The binder, a nanobody, covers a largely helical surface of an acyl carrier protein from Chromatiaceae, where leucine, methionine and isoleucine side chains lie among acidic ones.

Target sequence: MPDLDPILLRTLKLSDPAQLEGLRLGDIPTWDSLSHMELILAIETAYDLRLSGDEIADMTSITAIRALISAKIGAAAG

Starting nanobody: QVQLVESGGGLVQAGGSLRLSCAASGATFGLDPITWFRQAPGKEREFVAAVDFVGGTLTYLPSVKGRFTISRDNAKNTVYLQMSSLKPEDTAVYYCGGLEIDRSPPPRAYIYWGQGTQVTVSS

A model of the two together, with the target as the first chain:
Amino acid sequence: MPDLDPILLRTLKLSDPAQLEGLRLGDIPTWDSLSHMELILAIETAYDLRLSGDEIADMTSITAIRALISAKIGAAAG
Amino acid sequence: QVQLVESGGGLVQAGGSLRLSCAASGATFGLDPITWFRQAPGKEREFVAAVDFVGGTLTYLPSVKGRFTISRDNAKNTVYLQMSSLKPEDTAVYYCGGLEIDRSPPPRAYIYWGQGTQVTVSS
Repeated sequence: MPDLDPILLRTLKLSDPAQLEGLRLGDIPTWDSLSHMELILAIETAYDLRLSGDEIADMTSITAIRALISAKIGAAAG
Repeated sequence: QVQLVESGGGLVQAGGSLRLSCAASGATFGLDPITWFRQAPGKEREFVAAVDFVGGTLTYLPSVKGRFTISRDNAKNTVYLQMSSLKPEDTAVYYCGGLEIDRSPPPRAYIYWGQGTQVTVSS
């Protein structure tokens, strides 16, 4: 399985996974509207996923992103 | 509801130029930014260029900087990608995308994509 943290860190220009905790879209300058679009594309590419508009709309925090990816991987395995 | 429609793709010789258009409609909160991405066969989708709501804050993929220009005409709800000095490695399907943020609690960030337009650059 691809690891989500490297994707988040690279796209958001962060170096330590601890910096991700509690982070939401717009909380830091490197997570803006443009990098958000880049992040969604990177996730779709890494996991070979096609995310629906409703799924993407809710992916505005690290917690929400982790939860959605976990659910997608679990559903695909099941 | 929200639609993004690309046009202007085609076959062009290396060194040539094309202008892509992305016509947007239906957004409640406006689309900011509007972006171009591209995907060549067997490659990952890659970001190309972005323009904000007022036509400022332009960012380009380094390999296209100086050759491609993104612009926005809000009166026509259209974003353009002017491509010059085209190279075979620019061959790809070009997609426009846009972000619409609904800041009502809880906030939601909608991303919309067009269907893409093929650009083929022959050597």

All structures and effects described here come from computation, and none has been measured. Residues are numbered sequentially along each chain, without an antibody numbering scheme. Each variant is compared with the parent sequence, the best design up to that point.

We begin in the binder's CDR3 by changing alanine 109 to valine. The alanine forms a backbone-to-backbone hydrogen bond with the target's Ala57. Predicted affinity falls, and the model cannot place the variant with confidence. With the two backbones so close, there may be little room for a branched side chain.

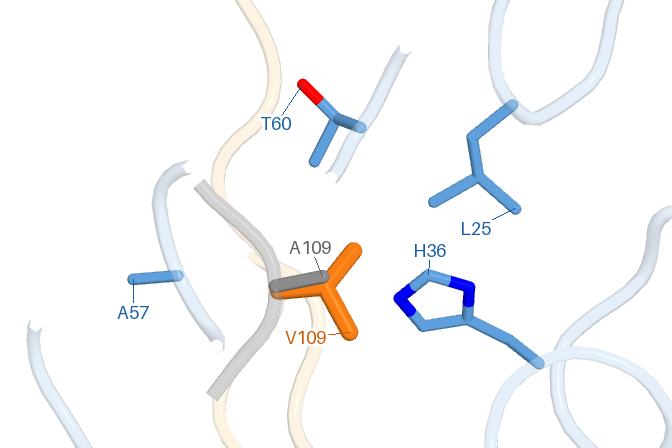
Alanine 109 to valine near the target's Ala57 and His36, with the old side chain in gray, the new one in orange and target residues in blue. In every panel, a dashed line is a polar contact in that particular model; the discussion ignores those that don't recur across predictions.

Next door, a swap takes arginine 108 to glutamine. The arginine makes salt bridges with the target's Asp54 and Asp58 and rests against its Ala57. The result is a large predicted loss, with no reliable pose. Glutamine can form hydrogen bonds, but it probably lacks the charge and reach that suit these aspartates.

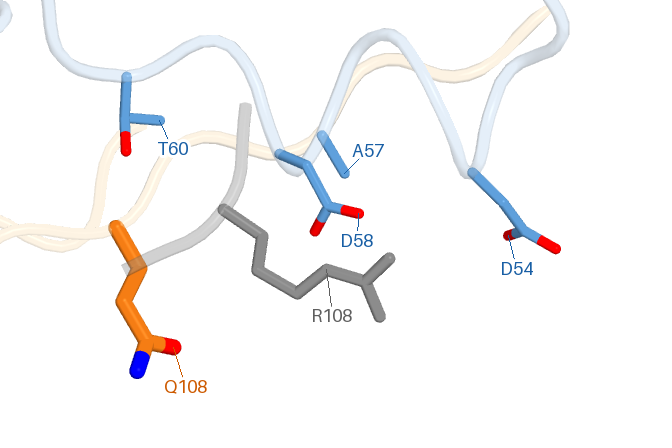
Arginine 108 to glutamine, with the target's Asp54, Ala57 and Asp58.

At the base of CDR3, where the binder just grazes the target's Met37, a variant changes glycine 97 to glutamine. It comes out behind in the prediction, and its placement is uncertain. A long polar side chain may fit poorly beside the hydrophobic methionine.

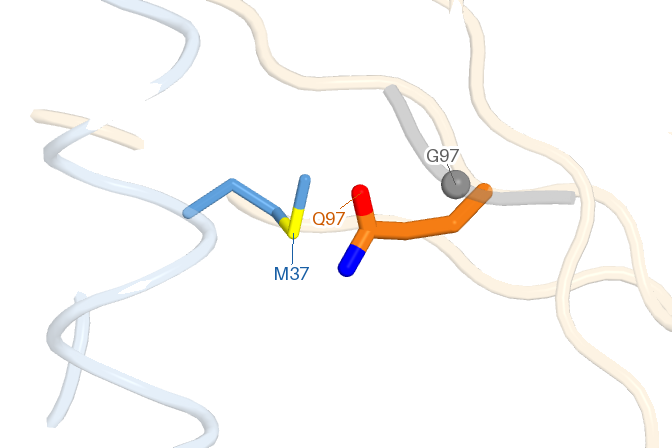
Glycine 97 to glutamine beside the target's Met37.

The neighboring swap, glycine 98 to proline, replaces another residue that only brushes the target's Met37. It is computed to be unfavorable, and no dependable pose emerges. Glycine permits backbone angles that proline forbids, so the base of the loop may be distorted.

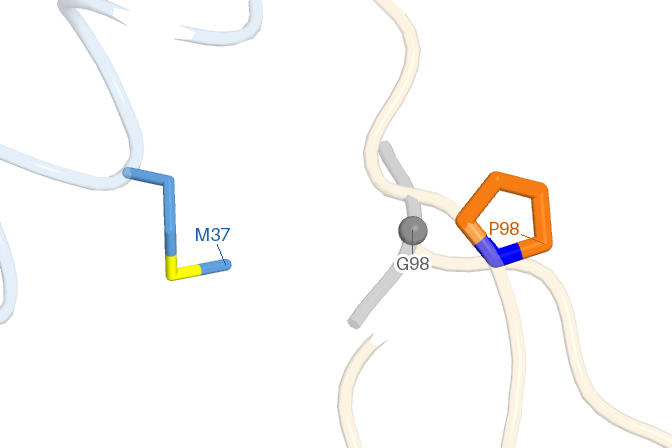
Glycine 98 to proline beside the target's Met37.

Changing arginine 108 to isoleucine puts a hydrocarbon where the binder pairs with the target's Asp54 and Asp58 and touches Ala57. Predicted affinity falls sharply, and the binding geometry is unresolved. As with glutamine, removing the long, positively charged side chain is the likely cost.

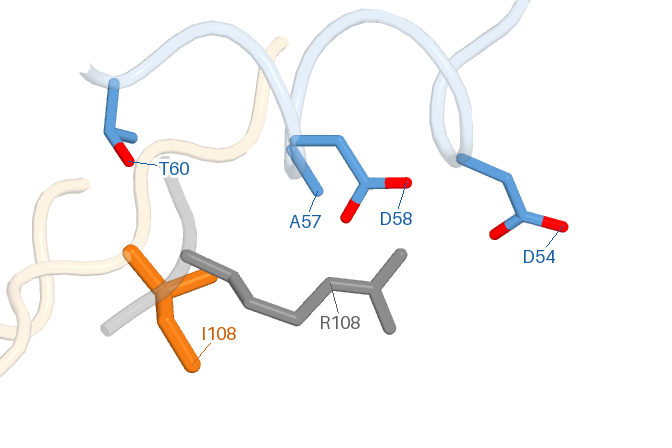
Arginine 108 to isoleucine, with the target's Asp54, Ala57 and Asp58.

Another variant takes alanine 109 to isoleucine, at the backbone hydrogen bond to the target's Ala57. The swap is predicted to be harmful, and the model settles on no convincing arrangement. Isoleucine branches close to the backbone, as valine does, and may crowd the same spot.

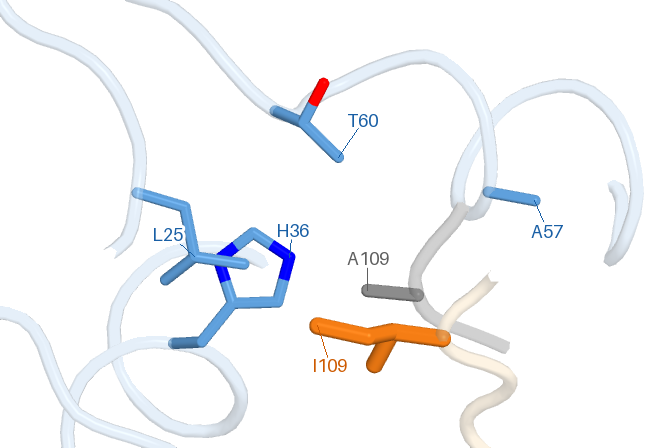
Alanine 109 to isoleucine near the target's Leu25, His36 and Ala57.

In CDR1, the swap is proline 33 to tyrosine. The proline lies against the target's Ser33, Leu34 and Met37. This variant comes out far behind in the prediction and has no trustworthy pose. A broad, rigid ring with a polar tip may be hard to accommodate against this helix.

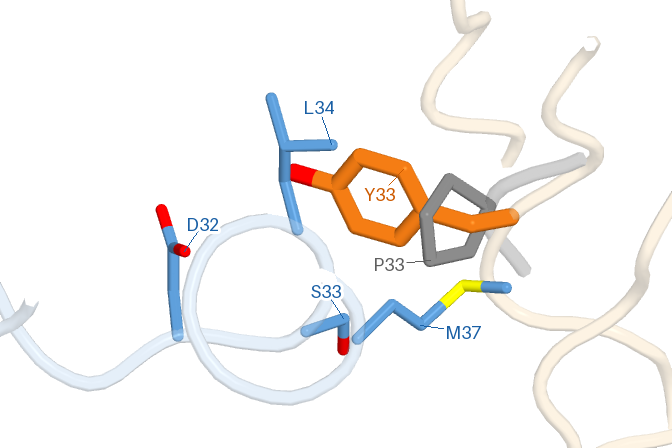
Proline 33 to tyrosine, with the target's Ser33, Leu34 and Met37.

Back in CDR3, a variant changes proline 107 to leucine, where the proline makes only glancing contact with the target's Ala57 and Thr60. Predicted affinity rises. The leucine packs against the target's Leu25 and Thr60, and its backbone forms a hydrogen bond with Thr60. Leucine reaches farther than proline and has the backbone NH that proline lacks, and either feature could help. This variant becomes the parent sequence.

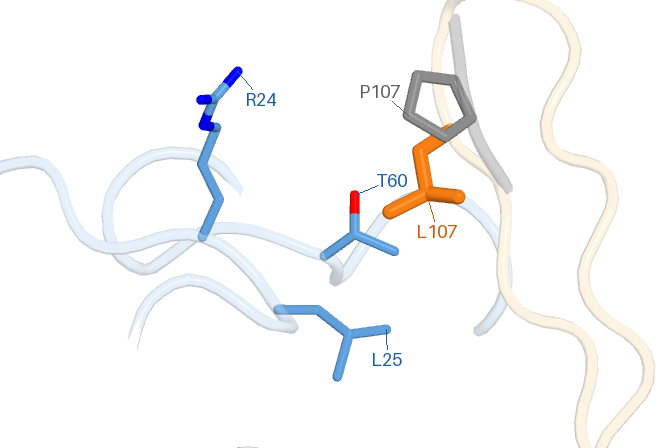
Proline 107 to leucine, with the target's Arg24, Leu25 and Thr60.

The swap of alanine 109 to aspartate again alters the residue whose backbone bonds to the target's Ala57. It brings a large predicted loss and leaves the pose in doubt. All three larger replacements fare poorly, suggesting a tight space, and aspartate also adds negative charge near an acidic part of the target.

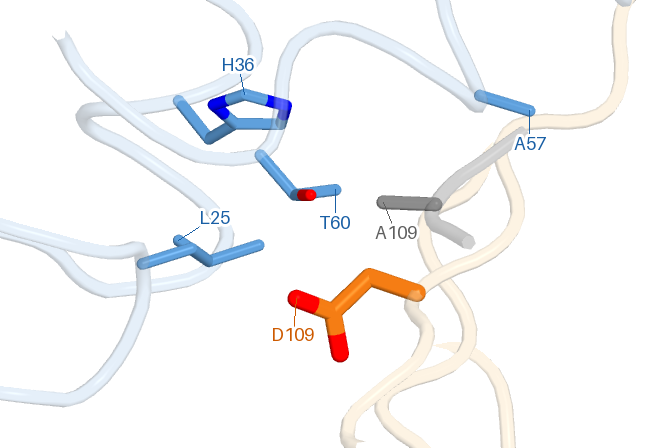
Alanine 109 to aspartate near the target's His36, Ala57 and Thr60.

Changing glycine 98 to arginine puts a long, charged side chain at a position that hardly meets the target's Met37. This is computed to be strongly unfavorable. The arginine touches Met37 just as lightly, while the binder's Phe37 gains contact with that methionine. These contacts do not explain the loss, though both swaps here are consistent with the loop needing glycine's small size or flexibility.

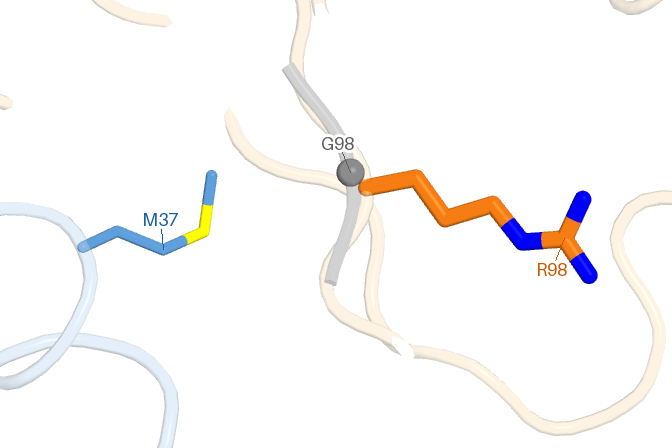
Glycine 98 to arginine beside the target's Met37.

One variant combines aspartate 32 to arginine in CDR1 with leucine 99 to tyrosine in CDR3. The binder's aspartate skims the target's Ser33, and the leucine packs against Ser33 and Met37. Predicted affinity falls steeply, with no well-defined pose. The charge reversal, the bulkier ring or both could be responsible.

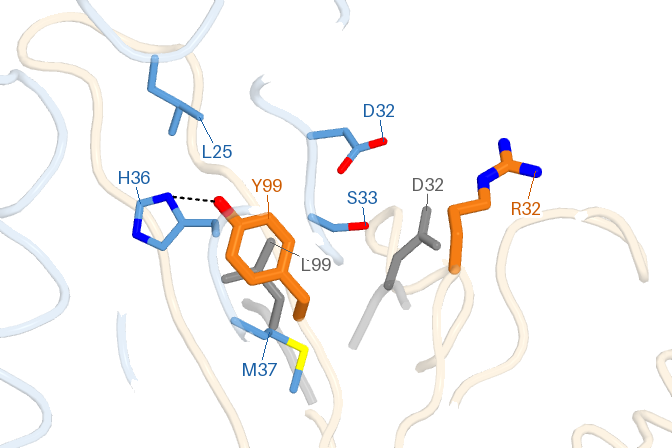
Leucine 99 to tyrosine and aspartate 32 to arginine, with the target's Ser33, His36 and Met37.

Another pairs isoleucine 34 to methionine in CDR1 with glycine 55 to lysine in CDR2. Neither original residue has a steady contact with the target. Together the swaps give a predicted gain. The methionine also makes no lasting contact, whereas the lysine forms a salt bridge with the target's Asp32. That bridge is a plausible reason, but neither swap is tested alone, and the methionine could act indirectly. Both enter the parent sequence.

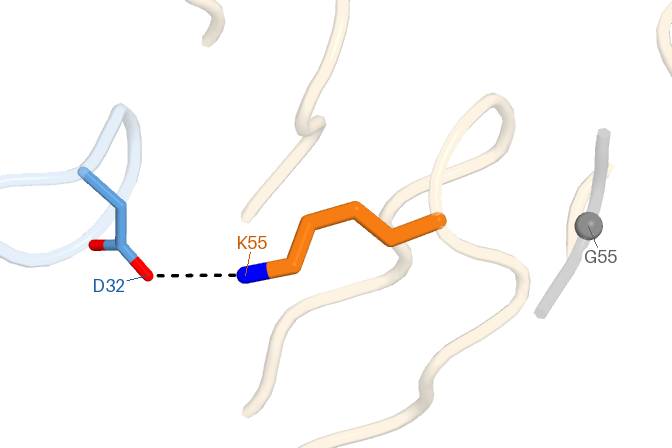
Glycine 55 to lysine near the target's Asp32, with the old binder laid onto the new pose.

Within CDR3, glycine 97 to serine is combined with arginine 108 to lysine. The glycine grazes the target's Met37, and in this parent's model the arginine's contact is with the target's Ala57. The pair is predicted to be harmful. Serine still only grazes Met37, while lysine keeps the Ala57 contact and forms a salt bridge with the target's Asp58. Elsewhere, the binder's Thr35, Phe37 and Ala50 lose their packing against the target's Met37, Glu38 and Leu34, respectively. That loosening may outweigh the bridge, though it cannot be assigned to either swap.

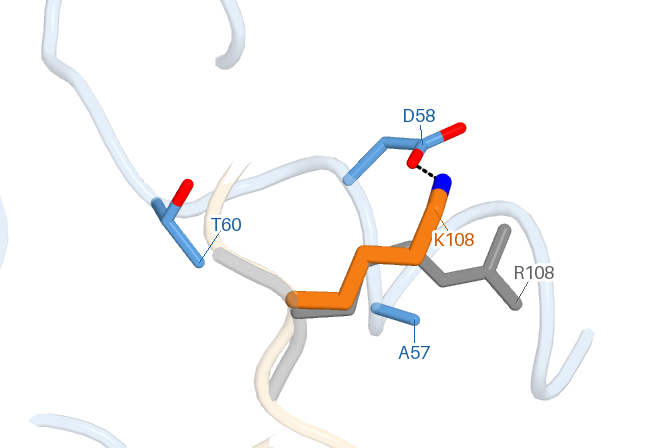
Arginine 108 to lysine, with the target's Ala57, Asp58 and Thr60.

Returning to CDR1, we change proline 33 to leucine. In the current parent, the proline rests on the target's Ser33. The variant comes out ahead in the prediction. Leucine contacts both Ser33 and Leu34 of the target, and its flexible hydrocarbon may fit where tyrosine's ring would not.

The rest of the interface shifts too. The binder's Lys55 and Leu99 gain packing against the target's Asp32 and His36, respectively, while framework residues Phe37, Glu44 and Arg45 lose contacts with the target's Glu38, Thr45 and Leu41. The binder's Asp52 also comes near the like-charged target Asp32. The leucine is carried into the parent sequence.

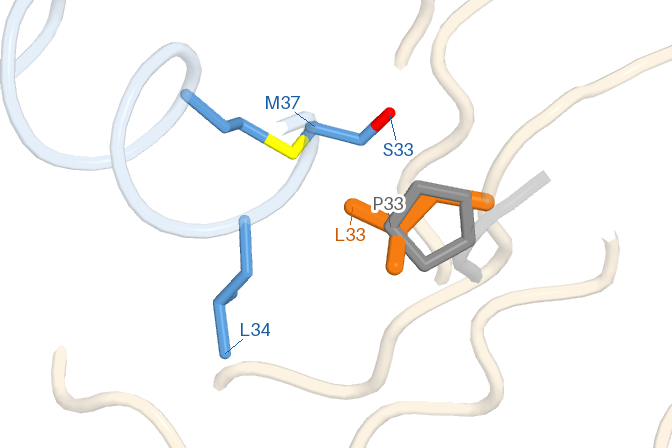
Proline 33 to leucine, with the target's Ser33, Leu34 and Met37.

From this parent, a variant takes leucine 33 to lysine, replacing the side chain that lies on the target's Ser33 and Leu34. Predicted affinity drops a long way. Lysine keeps both contacts and reaches the target's Met37, and the binder's Leu107 touches the target's Leu25. However, the binder's Ala50 and Lys55 stop packing against the target's Leu34 and Asp32. Placing a charge among hydrophobic side chains probably costs more than the added contact returns.

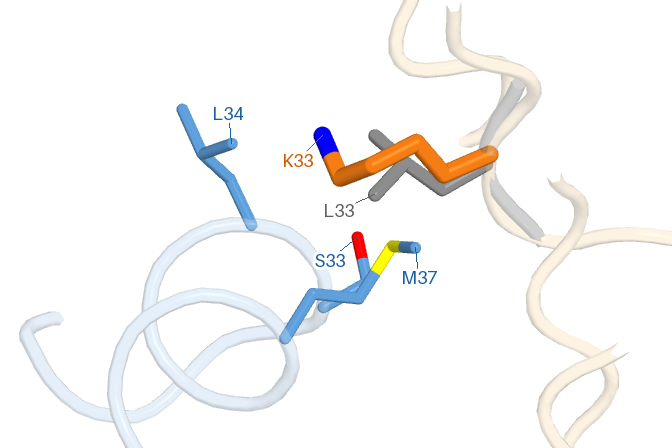
Leucine 33 to lysine, with the target's Ser33, Leu34 and Met37.

The swap of leucine 99 to arginine alters a CDR3 residue now packed against the target's Ser33 and His36. It is predicted to be very harmful. Arginine keeps Ser33 but loses His36, and the binder's Lys55 no longer packs on the target's Asp32. The binder's Arg108 gains a hydrogen bond to the backbone of the target's Asp54, and its Asp52 moves away from the target's Asp32, but neither is enough. The site seems to prefer a compact nonpolar side chain.

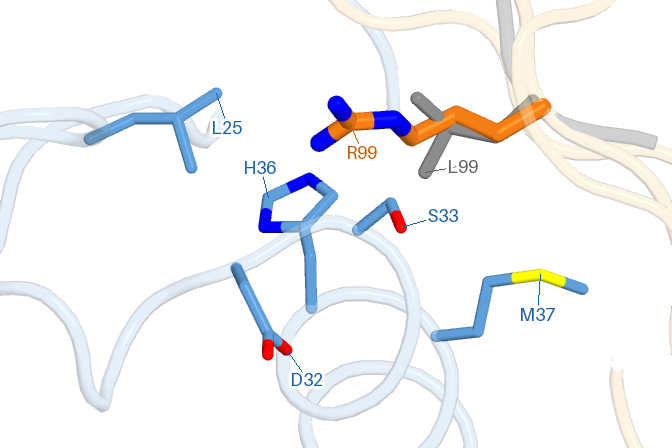
Leucine 99 to arginine, with the target's Ser33, His36 and Met37.

Changing threonine 35 to serine removes a methyl group from a CDR1 residue that now lightly touches the target's Leu34 and Met37. Predicted affinity is essentially unchanged. Serine brushes only Met37, and the binder's Lys55 loses its packing on the target's Asp32. The methyl appears to contribute little, and the parent keeps threonine.

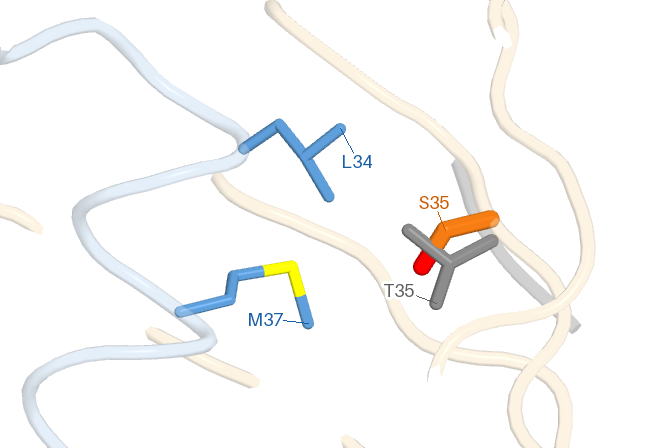
Threonine 35 to serine, with the target's Leu34 and Met37.

The swap of glycine 97 to alanine adds a methyl group where the binder barely reaches the target's Met37. It is predicted to be harmless, with no clear benefit. The alanine and the binder's Phe37 now pack on Met37, but the binder's Ala50, Leu99 and Trp113 lose contacts with the target's Leu34, His36 and Met37, respectively. The gains and losses may cancel, and the parent keeps glycine.

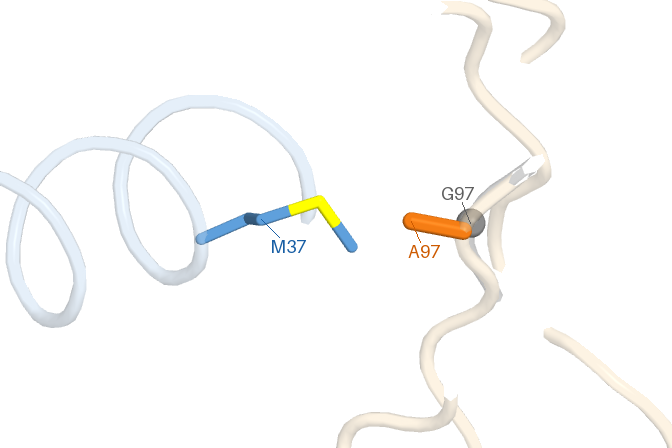
Glycine 97 to alanine beside the target's Met37.

The best design overall carries proline 33 to leucine, isoleucine 34 to methionine, glycine 55 to lysine and proline 107 to leucine. It comes out far ahead of the starting nanobody in the prediction, and its interface is modelled with confidence.

Final sequence: QVQLVESGGGLVQAGGSLRLSCAASGATFGLDLMTWFRQAPGKEREFVAAVDFVKGTLTYLPSVKGRFTISRDNAKNTVYLQMSSLKPEDTAVYYCGGLEIDRSPPLRAYIYWGQGTQVTVSS

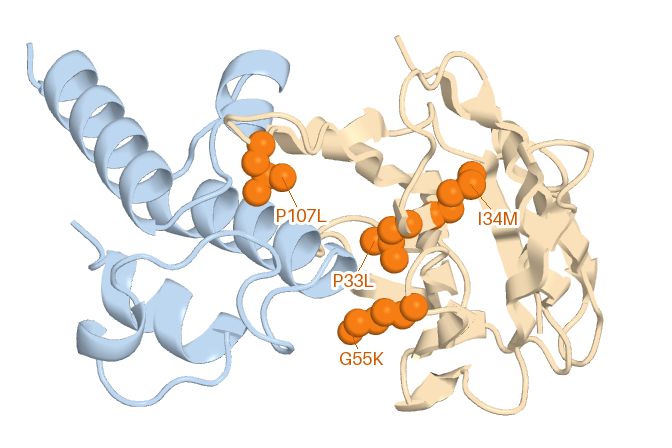
The final complex, with the target in pale blue, the binder in pale orange and the side chains that differ from the start as orange spheres.

For this target, the predictions favor a nonpolar center with positive charges at the acidic edges. The binder's Leu33, Phe47, Ala50 and Thr59 cover the target's Leu34, while its Phe37, Ile111 and Trp113 together cover the target's Met37, Ile40, Leu41 and Ile56. Of these binder positions, only 33 is varied, and leucine does best there. Leucine is also favored at binder position 99, against the target's Ser33 and His36, and at 107, against its Thr60.

Along one edge, the predictions favor arginine at binder position 108, facing the target's Asp54 and Asp58, followed by a small alanine at 109 whose backbone bonds to the target's Ala57, with Tyr110 packed alongside. At the other edge, the binder's Lys55 suits the target's Asp32, although its predicted benefit is seen only together with the binder's Met34.

The predictions argue against lysine or tyrosine at binder position 33, arginine at 99, neutral replacements at 108, and branched or acidic side chains at 109. They also favor keeping the base of CDR3 small, with glycine or alanine at 97 and glycine at 98.